Client: The target is a TlpA family protein disulfide reductase from Acidobacteriota.

Target sequence: MGNSLRERVVAVGDKAPKFTVRTDRGREVSTTDFGGKVLVVNFWATWCPPCIEEMPSLQAMAQQLGPKGVVVLGVSVDKNDVSYKRFLQQARVSFETSRDPEANISADYGTFKYPETYIIDREGKVRQKIIGPQDWTAPEVIRSIESLL

Starting minibinder: MTAEEKVQEKKDRFEKILEIYDAGKATQKTKEEHQKVHLETIDLYFELKGSPYKEALYELRIKNHELDDKPLN

Backbone model:
Amino acid sequence: MGNSLRERVVAVGDKAPKFTVRTDRGREVSTTDFGGKVLVVNFWATWCPPCIEEMPSLQAMAQQLGPKGVVVLGVSVDKNDVSYKRFLQQARVSFETSRDPEANISADYGTFKYPETYIIDREGKVRQKIIGPQDWTAPEVIRSIESLL
Amino acid sequence: MTAEEKVQEKKDRFEKILEIYDAGKATQKTKEEHQKVHLETIDLYFELKGSPYKEALYELRIKNHELDDKPLN
Repeated sequence: MGNSLRERVVAVGDKAPKFTVRTDRGREVSTTDFGGKVLVVNFWATWCPPCIEEMPSLQAMAQQLGPKGVVVLGVSVDKNDVSYKRFLQQARVSFETSRDPEANISADYGTFKYPETYIIDREGKVRQKIIGPQDWTAPEVIRSIESLL
Repeated sequence: MTAEEKVQEKKDRFEKILEIYDAGKATQKTKEEHQKVHLETIDLYFELKGSPYKEALYELRIKNHELDDKPLN
């Protein structure tokens, strides 16, 4: 198969690869239409233990910083929709998330291991790339995200 | 139900889920068995918070996920 989609390794300082999704909660989130807010894009899957381990702090950060203009968007590569939806329900996931079962957005970012998280400033520029799980409620993490507001 | 009986019930559920998964390896796994393992392991994971079986449960979830793209009966 001559599939030569260019893999991008997105680095700090790059413009974030563009995408638009309609999340499971019905919200439209776009890297091009989200001016004035900081976007935290988290690539995850329900079968990814470190993704699940960080989720409580990711959710807490989303709740704490949401009123200040931070939007957390989960992009899941789960292929099984029924189990994905069951997981969202059981975990009481409250941040915006959407499935990308073909991993198209993930591929555009060059993300092939999970979790990976991109913090995108109000101008659409990647300010941080976090590989692996994070305590999203750690004070230094909160301060770094708040500095982009 | 006593605390010990509740722990044993959860262990029994995990062993039953594992048997369903293992039976599928010995015979071609059905779509129903594959989905049942997914849903039961999700539900049990949230019931077993703080349990030593959490890691084993997620190893089963990873193995079952590897079948998401496979042809099933």

Consultant: Every structure and effect on binding here is a computed prediction, presumably a sensible guess but not a measurement.

Client: What do the binder substitutions Q35N and F46M do?

Consultant: They are predicted to weaken binding greatly. Both sit in helix 2, where Q35 hydrogen-bonds to target N80 and F46 rests against target F87, Q90 and A91. The variant has no reliable placement, perhaps because asparagine has less reach and methionine lacks a rigid ring. The starting design remains the parent sequence.

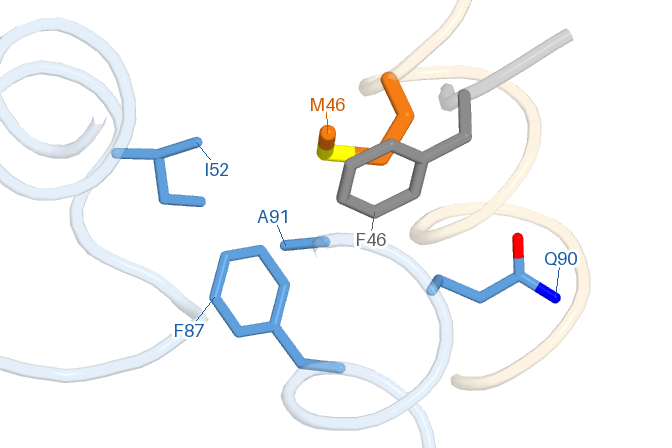
F46M near target I52, F87, Q90 and A91, with the old side chain gray, the new one orange and target residues blue. Only one of the repeated predictions is pictured each time, with dashes for its possible hydrogen bonds; some don't hold up in repeat predictions, and the text doesn't count them.

Client: What about D43Q and I62W?

Consultant: The predicted effect is strongly negative. D43, in helix 2, forms a salt bridge with target R86, while I62, in helix 3, touches target P49. No convincing complex emerges. Either the missing charge or tryptophan's bulk could be responsible.

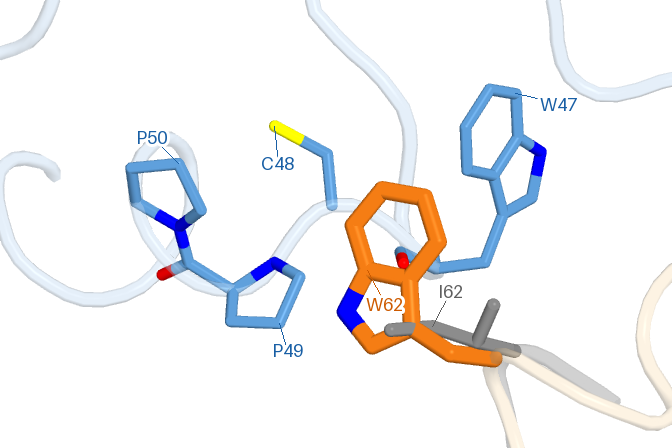
I62W overlaid on the parent's pose, beside target W47, C48, P49 and P50.

Client: And Y58Q with R61M, in helix 3?

Consultant: This step is expected to help. Both positions give up hydrogen bonds to target T46. Q58 keeps tyrosine's contact with target P49, and the nonpolar M61 meets target F87. Binder Q35 and H38 gain hydrogen bonds to target S83, as does binder D68 to target N80, suggesting a better overall fit. This becomes the parent sequence.

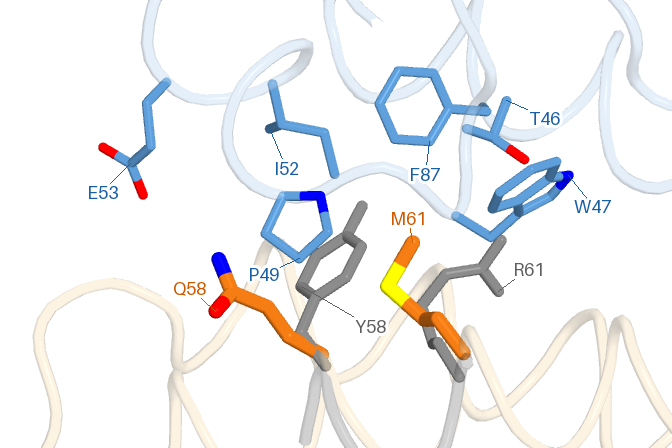
Y58Q and R61M among target T46, W47, P49, I52, E53 and F87.

Client: How do H34E and G50N fare?

Consultant: Predicted binding is about unchanged. Neither position 34, in helix 2, nor position 50, in a loop, steadily touches the target before or after, although binder H38 loses contact with target S83. The parent sequence stays.

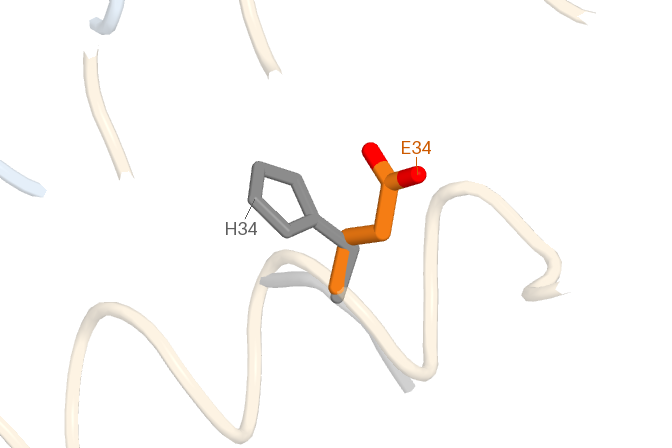
H34E, with no target residue close enough to show.

Client: What happens with Q35L and D68Q?

Consultant: They are predicted to diminish binding. Leucine still touches target V82 but cannot make Q35's hydrogen bonds to target N80 and S83. In helix 3, Q68 only grazes N80, to which D68 hydrogen-bonds. This patch seems to prefer polar partners that fit precisely, and neither substitution is kept.

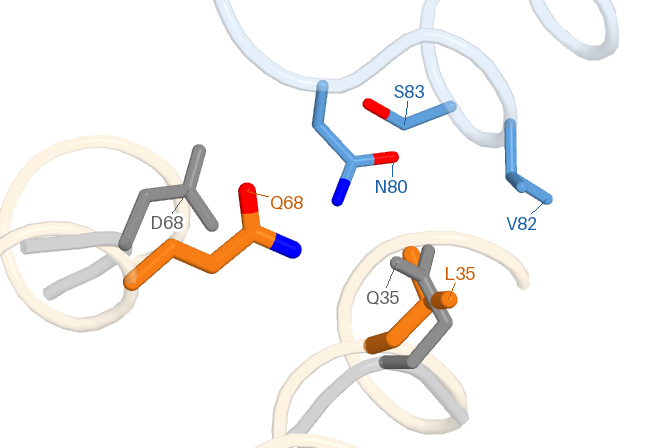
Q35L and D68Q beside target N80, V82 and S83.

Client: And F46L together with M61Y?

Consultant: That is expected to hurt badly. The binder shifts: position 46 leaves target F87, Q90 and A91 for I52, E53 and P56, and Y61 trades target F87 for P49 and the backbone of T46. Binder Q35 loses its contacts too. The new arrangement apparently fails to replace helix 2's former hold.

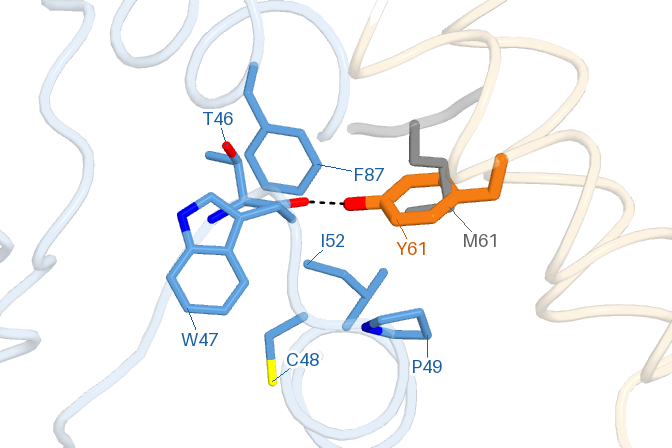
M61Y near target T46, W47, P49 and F87, with the parent overlaid on the variant's pose.

Client: What about H38D and I62N?

Consultant: They are predicted to weaken binding sharply, leaving no dependable bound structure. In the parent sequence, helix 2's H38 hydrogen-bonds to target S83 and I62 lies against target P49. Aspartate may be too short, and polar asparagine may suit proline's hydrocarbon ring poorly.

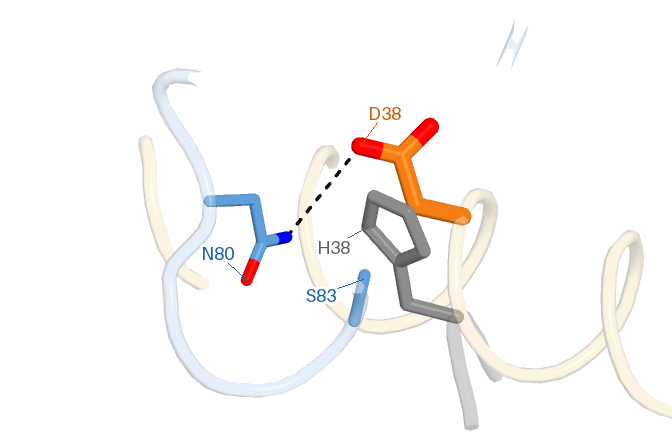
H38D beside target N80 and S83.

Client: How about K6I and N64L?

Consultant: This step is predicted to boost binding greatly, and it gives the new parent sequence. The contacts don't explain why. Neither position, in helices 1 and 3 respectively, steadily touches the target before or after. Binder M61 even loses target F87, H65 its hydrogen bond to target W47, and D69 its salt bridge with target K79. Leucine favors helices more than asparagine does, so a steadier fold is one possibility.

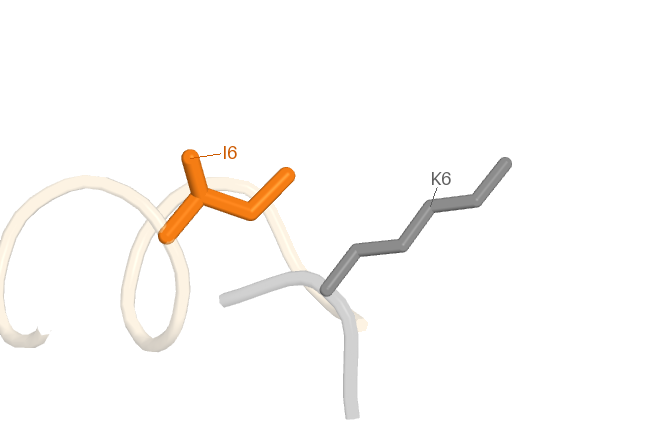
K6I, with the parent overlaid on the variant's pose and no target residue nearby.

Client: And Q8K with A23S?

Consultant: The predicted effect is neutral. These helix 1 positions make no lasting target contact in either version, and the substitutions are not carried forward.

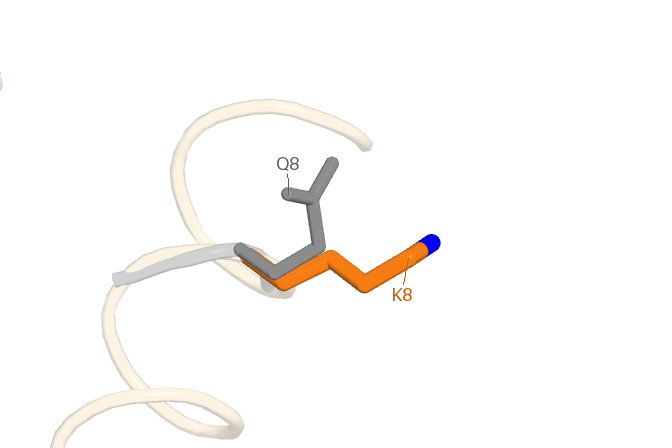
Q8K, with no target residue within drawing range.

Client: What do K54F and D68N do?

Consultant: They are expected to hurt. In helix 3, K54 forms a salt bridge with target E53, whereas phenylalanine finds no steady partner. N68 merely brushes target N80, losing the hydrogen bond, and binder Y45 leaves target I52. Either charge may matter, so the parent sequence keeps useful chemistry that the variant lacks.

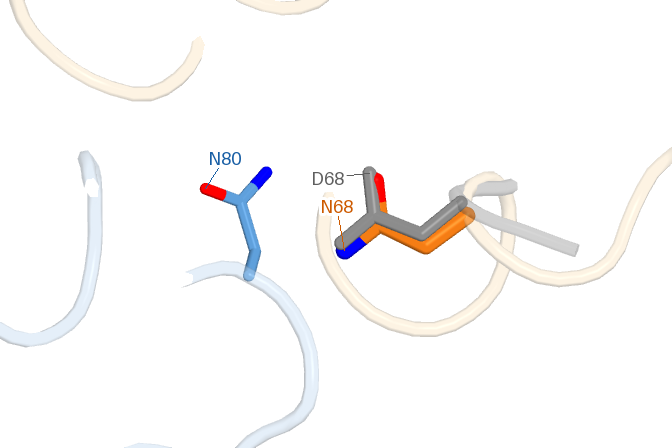
D68N beside target N80.

Client: What if F46L comes with M61L?

Consultant: The predicted effect is very negative. This time L46 stays against target F87, Q90 and A91, while position 61 goes from grazing target I52 to grazing W47. However, binder I42 loses target R86, and D43 loses its hydrogen bond to target Q90. Phenylalanine may seat helix 2 better, though position 61 changes in both F46L variants.

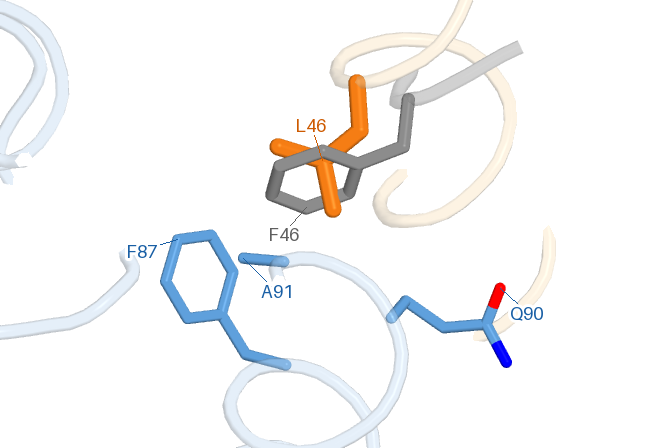
F46L beside target F87, Q90 and A91.

Client: And I42Y with Y45M, in helix 2?

Consultant: They are predicted to diminish binding severely. I42 nestles among target S83, R86, F87 and Q90, and Y45 leans on target I52. The variant cannot be placed with confidence, plausibly because tyrosine is too large for isoleucine's space.

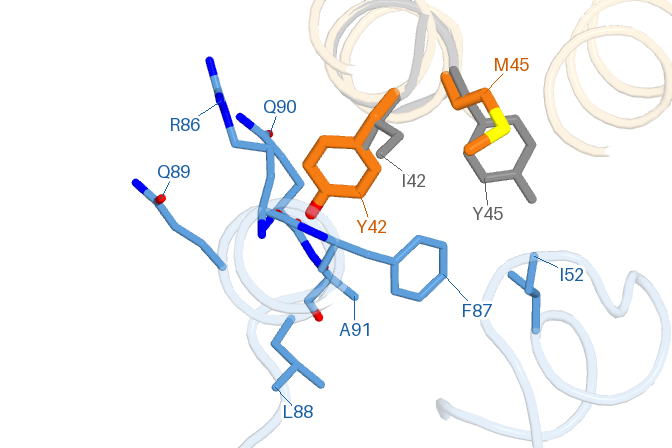
I42Y and Y45M overlaid on the parent's pose, near target I52, R86, F87 and Q90.

Client: How do L39H and M61V fare?

Consultant: They are expected to hurt greatly, and no trustworthy complex results. L39, in helix 2, fits against target V82, S83 and R86, whereas M61 hardly reaches target I52. That makes the polar histidine the likelier cause, though valine could also unsettle helix 3.

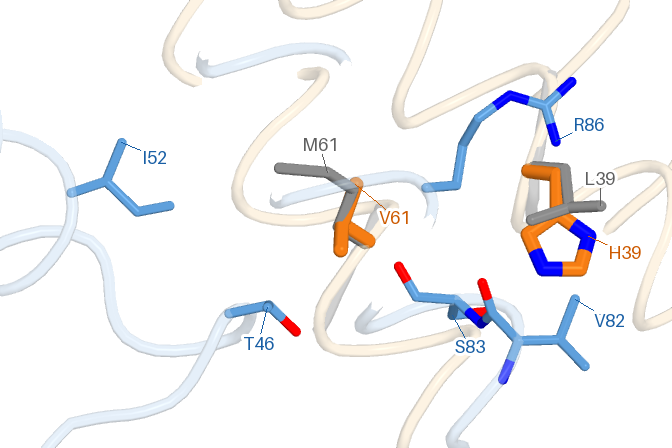
L39H and M61V overlaid on the parent's pose, near target T46, I52, V82, S83 and R86.

Client: What about H38F and L39V?

Consultant: The pair is predicted to weaken binding markedly. F38 touches target N80 and S83 but cannot make histidine's hydrogen bond, and the shorter V39 retains only target R86. Binder Q35 also loses its hydrogen bonds. New contacts along helix 3 apparently cannot compensate.

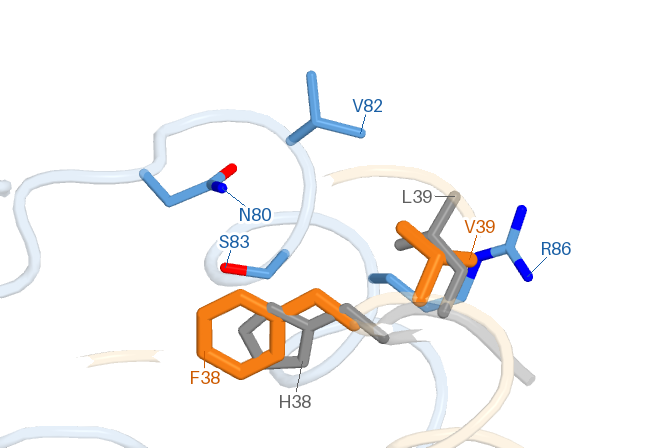
L39V and H38F beside target N80, V82, S83 and R86.

Client: And Y45F with Q58F?

Consultant: Binding is expected to stay much the same. F45 lets go of target I52. F58 forfeits glutamine's hydrogen bond to target E53 but spreads across target W47, C48, P49 and I52. Gains and losses may cancel, and the parent sequence stands.

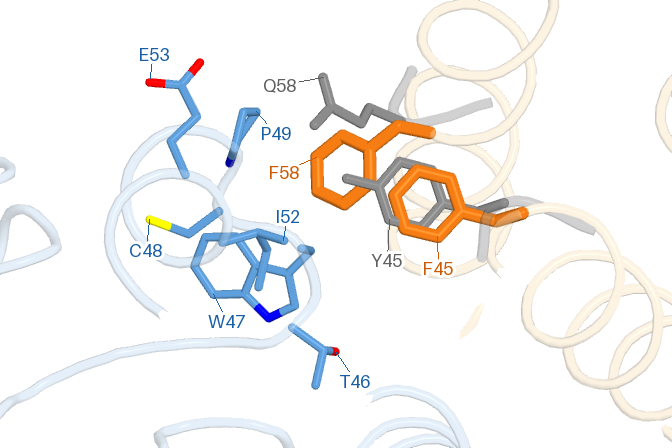
Q58F and Y45F near target W47, C48, P49, I52 and E53.

Client: What does L39V do alongside H65F?

Consultant: The predicted effect is strongly negative. In helix 3, F65 rests on target W47 as histidine does, but V39 again loses target V82 and S83. Valine's shorter reach is the likelier explanation, although no step tests it alone.

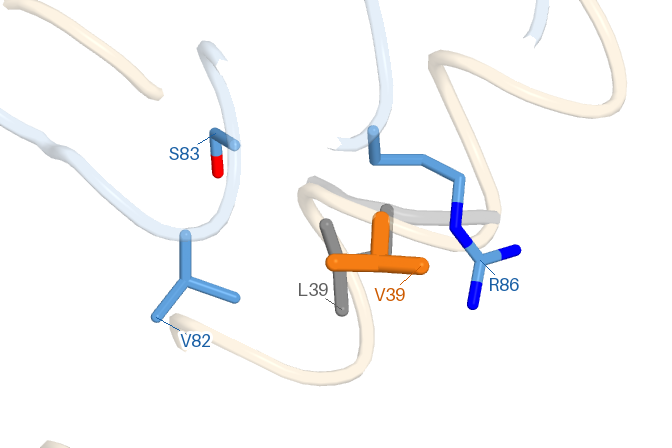
L39V beside target V82, S83 and R86.

Client: Which design is best overall?

Consultant: The one carrying K6I, Y58Q, R61M and N64L, which together are predicted to strengthen binding greatly over the start.

Final sequence: MTAEEIVQEKKDRFEKILEIYDAGKATQKTKEEHQKVHLETIDLYFELKGSPYKEALQELMIKLHELDDKPLN

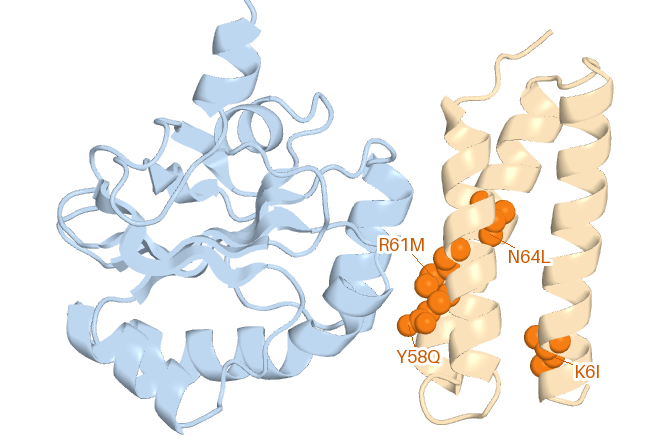
The whole final complex, with the target pale blue, the binder pale orange and side chains that differ from the start as orange spheres.

Client: So what does this target want from a binder?

Consultant: The predictions favor binder helix 2 fitted closely against the target stretch from N80 to A91. Because substitutions come in pairs, individual preferences are inferences. The nonpolar center appears to need leucine's reach at binder position 39, a compact isoleucine at 42 and an aromatic ring at 46. Around it, binder Q35, H38 and D68 supply hydrogen bonds to the target's N80 and S83 patch, acidic D43 pairs with target R86, and basic K54 with target E53.

On helix 3, I62 and H65 cover the target's W47 and P49 surface, with a medium-sized nonpolar side chain apparently preferred at 62. Glutamine at 58 with methionine at 61 is favored over tyrosine with arginine, though 58 also seems to accept phenylalanine. Away from the interface, I6 and L64 are favored together.

The predictions argue against shortening L39 or making it polar, replacing F46, putting large rings at 42 or 62, and stripping away the charges and hydrogen bonds that flank the nonpolar center.